User: This site poses a mixed chemical problem. Oily valines and leucines sit among charged arginines and a glutamate, beside strands whose backbone can still form hydrogen bonds. A binder has to bury grease without stranding charge. The target is an ethanolamine utilization protein from Desulfoluna, and the binder is a nanobody. Residues are numbered sequentially along each chain.
Target sequence: MDVEALVKAIAAEVLKQVGEESEAPRVFIIGEKTCPKCRAAEKQLGKGHTFLYPDEDPGPGETLRRIVPYLSIRHMADMAAGRADGPLMEKVLAALLAGQPVEVVEYEYKRYADTAPEGLMRLFEGQEAALASFGLSPMDTTKRDTIRIRKPLVTEADVAGAGEQGATELRLPADAQVTPLAVESARDLGITLTRG
Starting nanobody: QVQLQQSGGGLVQAGGSLRLSCAASGRTSSVYNMGWFRQAPGKEREFVGGILRGRDTATYADSVRGRFTISRDDAKATVYLQMNSLKPEDTAVYYCATSSVYILSRNLAEYDIWGQGTQVTVSS
How far can we trust what follows?

Advisor: The structures and the binding effects are all computed, not measured, and any of them may be mistaken.

User: Then take the first round. T57Q in CDR2 comes together with R106V in CDR3. What happens?

Advisor: With T57Q and R106V, predicted affinity increases, and the pair becomes the running best. The starting design has no reliable modelled pose, so there are no old contacts to compare. In the new model, binder Q57 hydrogen-bonds to target T168, while V106 pairs backbone to backbone with R195 and rests against G196. Removing a positive charge near R195 may help, but the two mutations aren't separated.

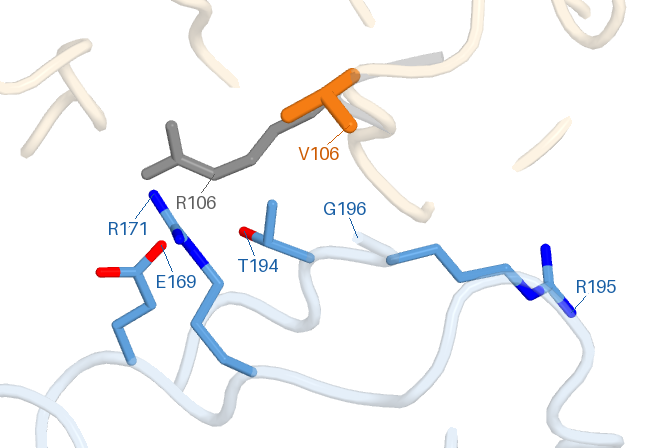
R106V, with the old side chain in gray, the new one in orange and target residues including R195 and G196 in blue. In every panel, a dashed line is a polar contact in that particular model; the text goes by what most predictions agree on, which may be fewer bonds.

User: Next, two CDR3 neighbors change: Y102M and I103L. Does the loop tolerate that?

Advisor: Y102M plus I103L makes the modelled interaction weaker, so neither is kept. In the running best, Y102 lies against target R187, and I103 fills an oily pocket made by V178, V183 and L193, also touching R195. The variant gives no dependable pose. Methionine lacks tyrosine's aromatic ring, and leucine is shaped differently from isoleucine; either could matter.

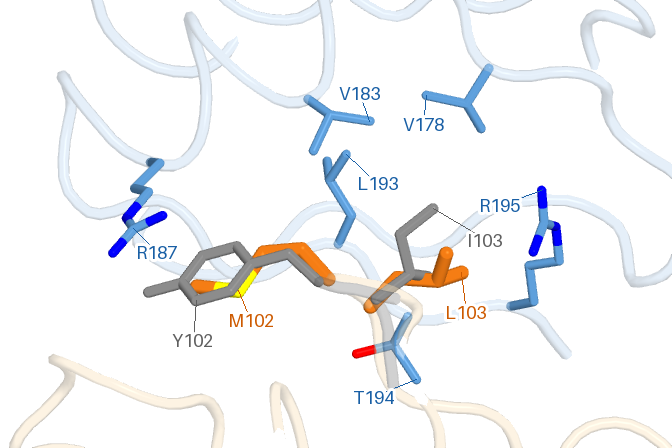
I103L and Y102M beside target V178, V183, R187, L193, T194 and R195.

User: What about L104I with N107P, also in CDR3?

Advisor: Predicted affinity decreases with L104I and N107P, and the running best stands. L104 packs against target T192 and T194, and its backbone pairs with L193 and R195. N107 only grazes A174. No trustworthy pose remains to show what is lost. Isoleucine's branching close to the backbone may suit this spot poorly, though proline could equally be to blame.

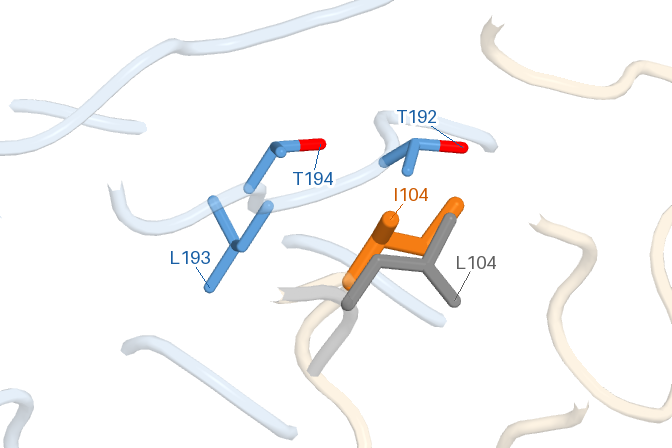
L104I beside target T192, L193 and T194.

User: Now L104F alone, so position 104 is isolated. Does an aromatic ring do better there?

Advisor: L104F weakens the modelled interaction greatly and is dropped. The leucine it replaces packs on T192 and T194 while its backbone pairs with L193 and R195; with phenylalanine, the model finds no convincing placement. The likely problem is size, since the ring is bulkier than leucine's side chain.

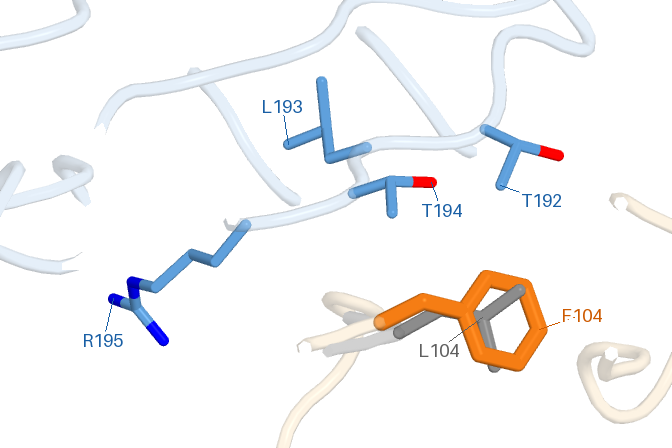
L104F beside target T192, L193, T194 and R195.

User: The next round joins T59L in CDR2 to N107R in CDR3. How does it fare?

Advisor: T59L and N107R together bring a large drop in predicted affinity, so both are discarded. T59 hydrogen-bonds to target E169 and packs against it, whereas N107 has only slight contact with A174. The variant has no reliable pose. Leucine's side chain can't hydrogen-bond to E169, a plausible cause, but arginine's part is unresolved.

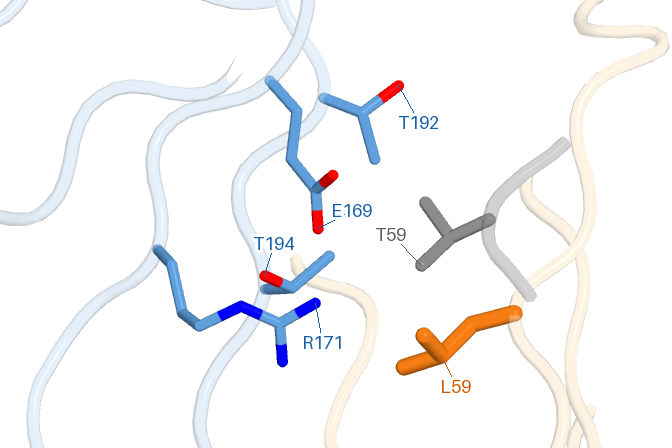
T59L beside target E169, R171, T192 and T194.

User: Then R55L in CDR2, along with A109S in CDR3. R55 looks well bonded, so what does leucine do?

Advisor: R55L with A109S makes the modelled interaction stronger, and both enter the running best. R55 hydrogen-bonds to T192 and to the backbone of G190, and packs on G190; L55 keeps only the packing. Elsewhere, Q57 now packs on target R144. Residue 109 has no steady target contact before or after. The contacts don't clearly explain the gain; one less positive charge near an arginine-rich surface may contribute.

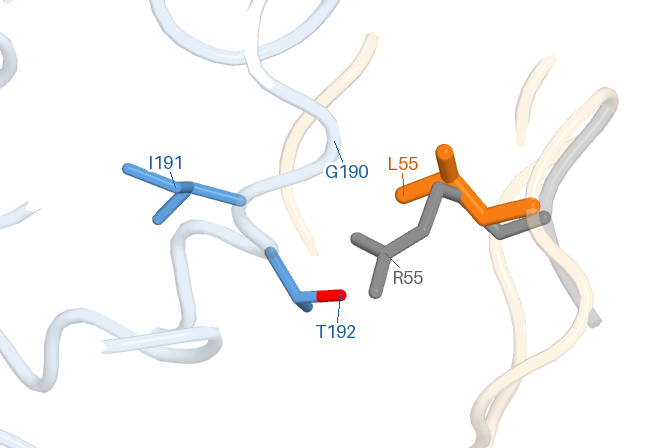
R55L beside target G190, I191 and T192.

User: Suppose L55T and L104F are made together on that design.

Advisor: L55T plus L104F cuts predicted affinity sharply, so the running best is unchanged. L55 had been packing on G190, and L104 on T192 and T194 with backbone bonds to L193 and R195. No credible pose survives. Phenylalanine's bulk again looks like a sufficient cause, which leaves threonine at 55 unjudged.

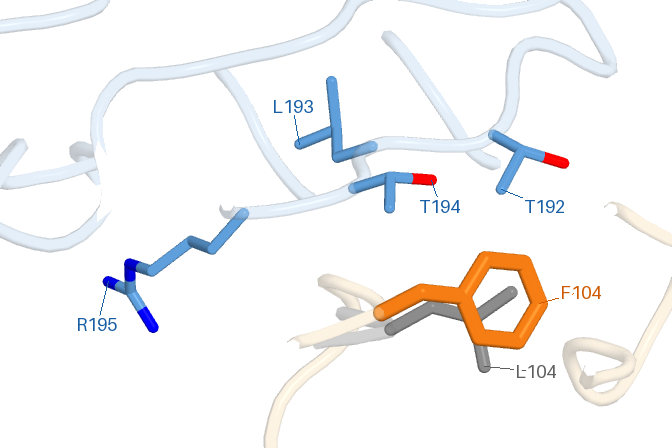
L104F beside target T192, L193, T194 and R195.

User: And T59L by itself?

Advisor: T59L alone makes the modelled interaction much weaker, and T59 stays. This isolates the position: the residue that bonds to and packs on target E169 is replaced by one with an oily side chain, and the model loses its confident pose. Giving up a polar partner for a charged glutamate is the probable cost.

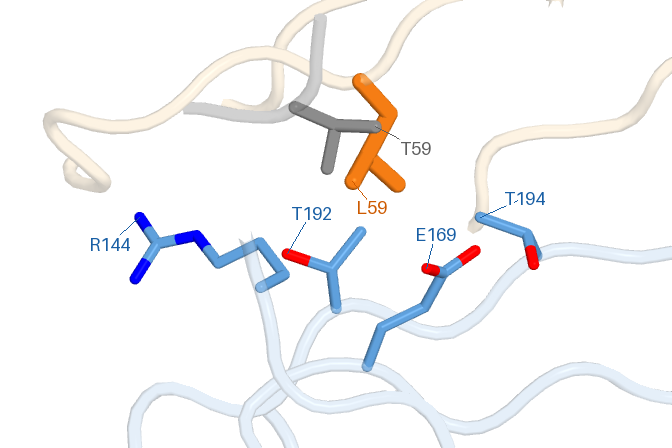
T59L beside target R144, E169, T192 and T194.

User: Arginine carries the charge opposite to glutamate's. So what of T59R, paired with L52H in CDR2?

Advisor: T59R and L52H lower predicted affinity by a large margin and are not kept. Before, T59 bonds to E169 and L52 packs on T192; afterward no pose is reliable. Opposite charge at 59 evidently doesn't rescue the pair. Arginine may be too large there, and histidine is more polar than leucine, but the two effects can't be divided.

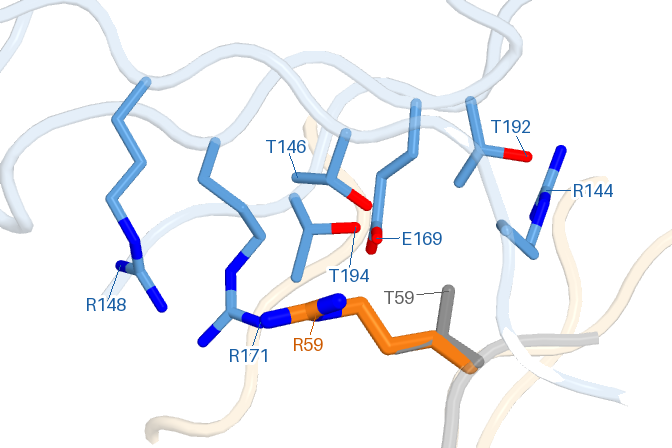
T59R beside target R144, T146, R148, E169, R171, T192 and T194.

User: Try S105R, a single CDR3 mutation.

Advisor: S105R leaves the modelled interaction far weaker, and S105 remains. The serine has only a light touch on target R195, so little contact is there to lose. Yet the arginine variant has no dependable pose, perhaps because it sets a second positive charge close to R195.

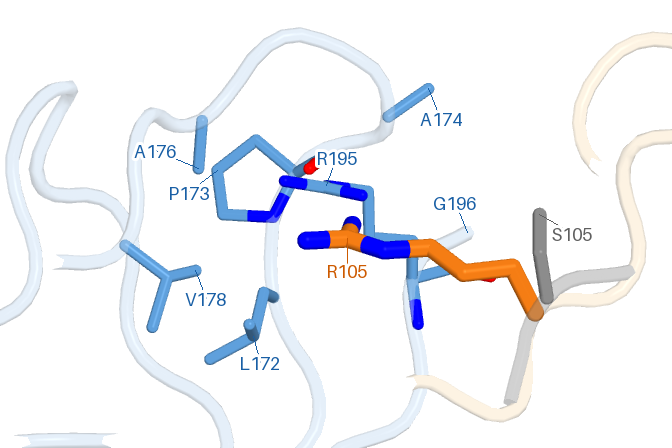
S105R beside target L172, P173, A174, A176, V178, R195 and G196.

User: Now L52H again, this time with I103V.

Advisor: With L52H and I103V, predicted affinity falls steeply, and neither is carried forward. L52 packs on T192; I103 sits among V178, V183, L193 and R195. The variant's placement can't be trusted. Valine is oily but smaller than isoleucine, so it may fill that pocket less well, while histidine is the more polar change. Either may be responsible.

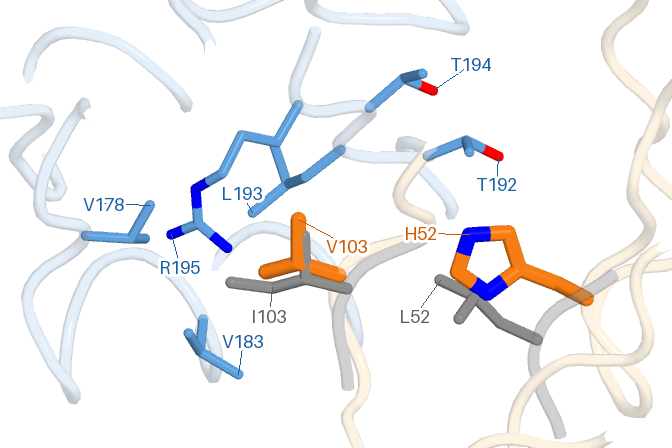
I103V and L52H beside target V178, V183, T192, L193, T194 and R195.

User: What if arginine returns at 55, as L55R, with L104V in CDR3?

Advisor: L55R plus L104V weakens the modelled interaction, so the running best keeps both leucines. R55 regains its hydrogen bonds to T192 and the backbone of G190. V104 keeps the backbone bonds to L193 and R195 but loses the packing on T192 and T194, as expected of a smaller side chain. The whole pose also shifts, so the blame is shared.

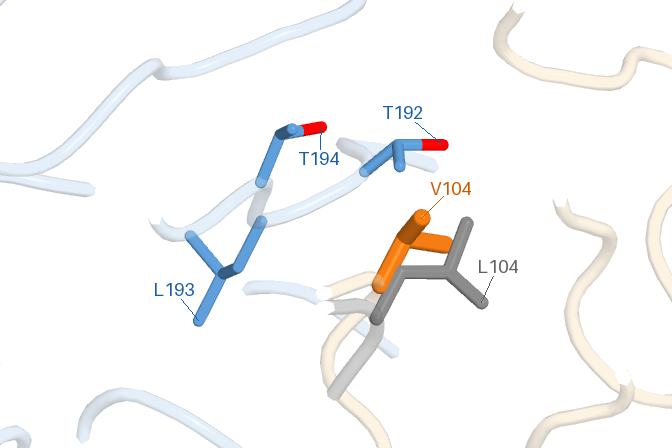
L104V beside target T192, L193 and T194.

User: Back to position 102, with Y102W alone. Does a larger aromatic fit?

Advisor: Y102W increases predicted affinity and becomes part of the running best. Y102 packs on V183 and R187; W102 covers both and adds A186. Binder R65, in the framework, also gains a hydrogen bond to the backbone of T142. Tryptophan's broader aromatic surface is a reasonable explanation.

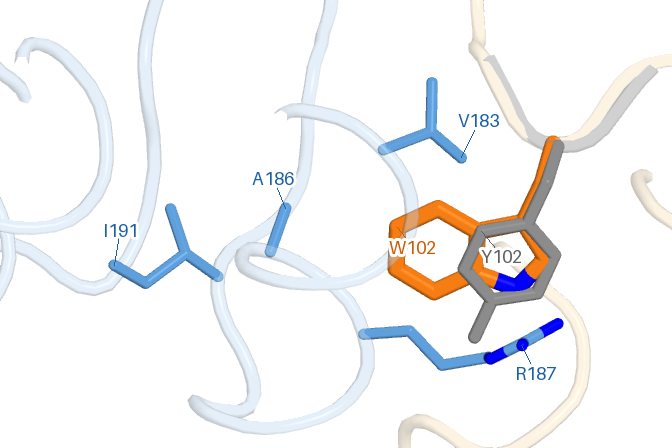
Y102W beside target V183, A186, R187 and I191.

User: Next come G54R in CDR2 and V106P in CDR3.

Advisor: G54R and V106P make the modelled interaction much weaker, and both are rejected. G54 has no steady target contact, but V106 pairs through its backbone with R195 and packs on G196. No reliable pose is left. Proline is poorly suited to backbone hydrogen bonding, so it is a likely culprit, though G54R isn't cleared.

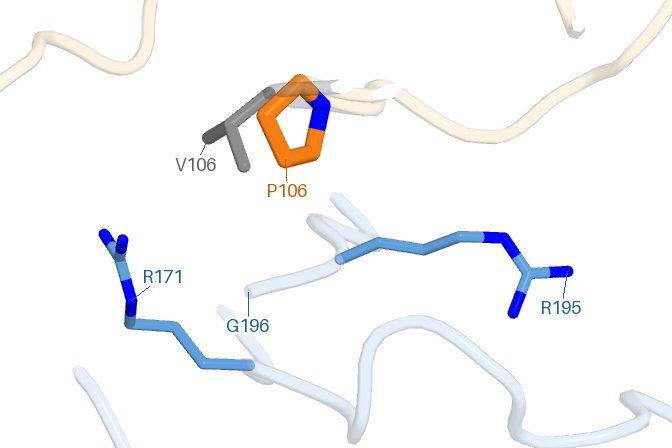
V106P beside target R171, R195 and G196.

User: And L52T with T59Y?

Advisor: L52T and T59Y send predicted affinity down by a wide margin, so neither stays. The old L52 packing on T192 and T59 bonding to E169 have no confident replacement. Tyrosine can hydrogen-bond but is much larger than threonine, and threonine at 52 offers less oily surface than leucine. The round can't rank those causes.

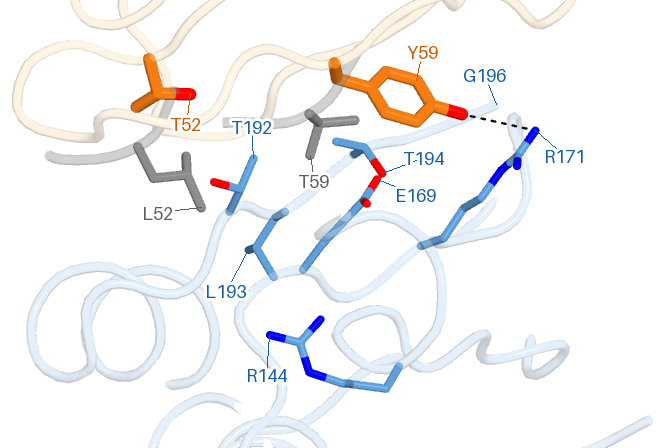
T59Y and L52T beside target R144, E169, R171, T192, L193, T194 and G196.

User: One more pair in CDR2: L55R and Q57T.

Advisor: L55R with Q57T greatly weakens the modelled interaction, and the running best holds. L55 packs on G190 and T192; R55 packs on G190 and bonds to T192 and the backbone of R187. Q57 had packed on Q44 and R144, but the shorter T57 has no steady contact. N107 gains a bond to the backbone of A174, while A58's backbone bond to R144, R65's bond to T142 and W102's packing on A186 disappear. New hydrogen bonds evidently don't make up for the losses.

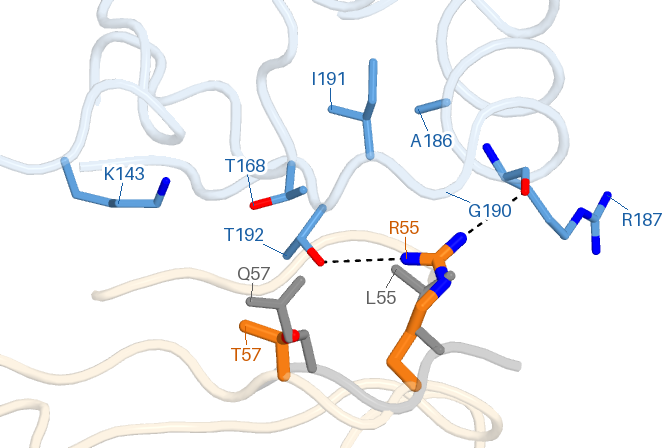
L55R and Q57T beside target K143, T168, A186, R187, G190, I191 and T192.

User: Which design is best overall, then?

Advisor: The Y102W design, which also carries T57Q, R106V, R55L and A109S. Its predicted affinity is far above the start's, though its modelled interface is only moderately confident.
Best design: QVQLQQSGGGLVQAGGSLRLSCAASGRTSSVYNMGWFRQAPGKEREFVGGILRGLDQATYADSVRGRFTISRDDAKATVYLQMNSLKPEDTAVYYCATSSVWILSVNLSEYDIWGQGTQVTVSS

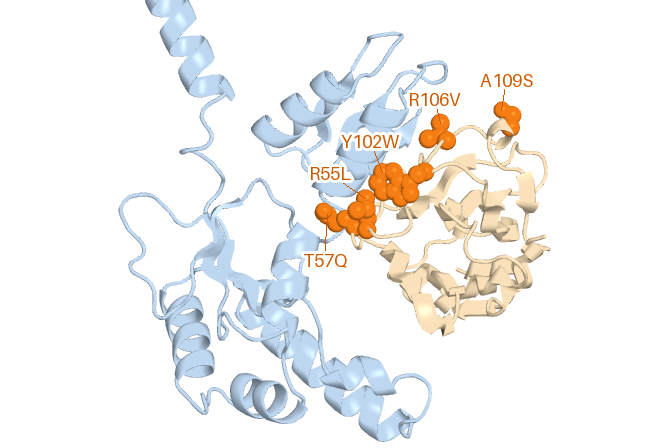
The whole complex, with the target pale blue, the binder pale orange and the changed side chains as orange spheres.

User: So what does this target want from a binder?

Advisor: The predictions favor an oily, well-shaped CDR3. W102 covers V183, A186 and R187. I103 fills the pocket by V178 and L193; leucine and valine there appear only in losing pairs. L104 packs on T194 while its backbone pairs with L193 and R195. Phenylalanine fails there even alone, while isoleucine and valine lose in company. V106 adds backbone pairing with R195, where proline is a risk, and E110 forms a salt bridge with that same arginine.

In CDR2, keep a small polar threonine at 59 for E169: leucine fails alone, and arginine and tyrosine fail in pairs. Leucine is favored at 52 and 55, against T192 and G190, though no single mutation tests either. Q57 reaches Q44 and R144, again with only paired evidence. Around the loop, R65 and the backbone of G66 hold T142.

Above all, avoid extra positive charge beside R195, as S105R suggests, and don't assume that more hydrogen bonds mean stronger predicted binding.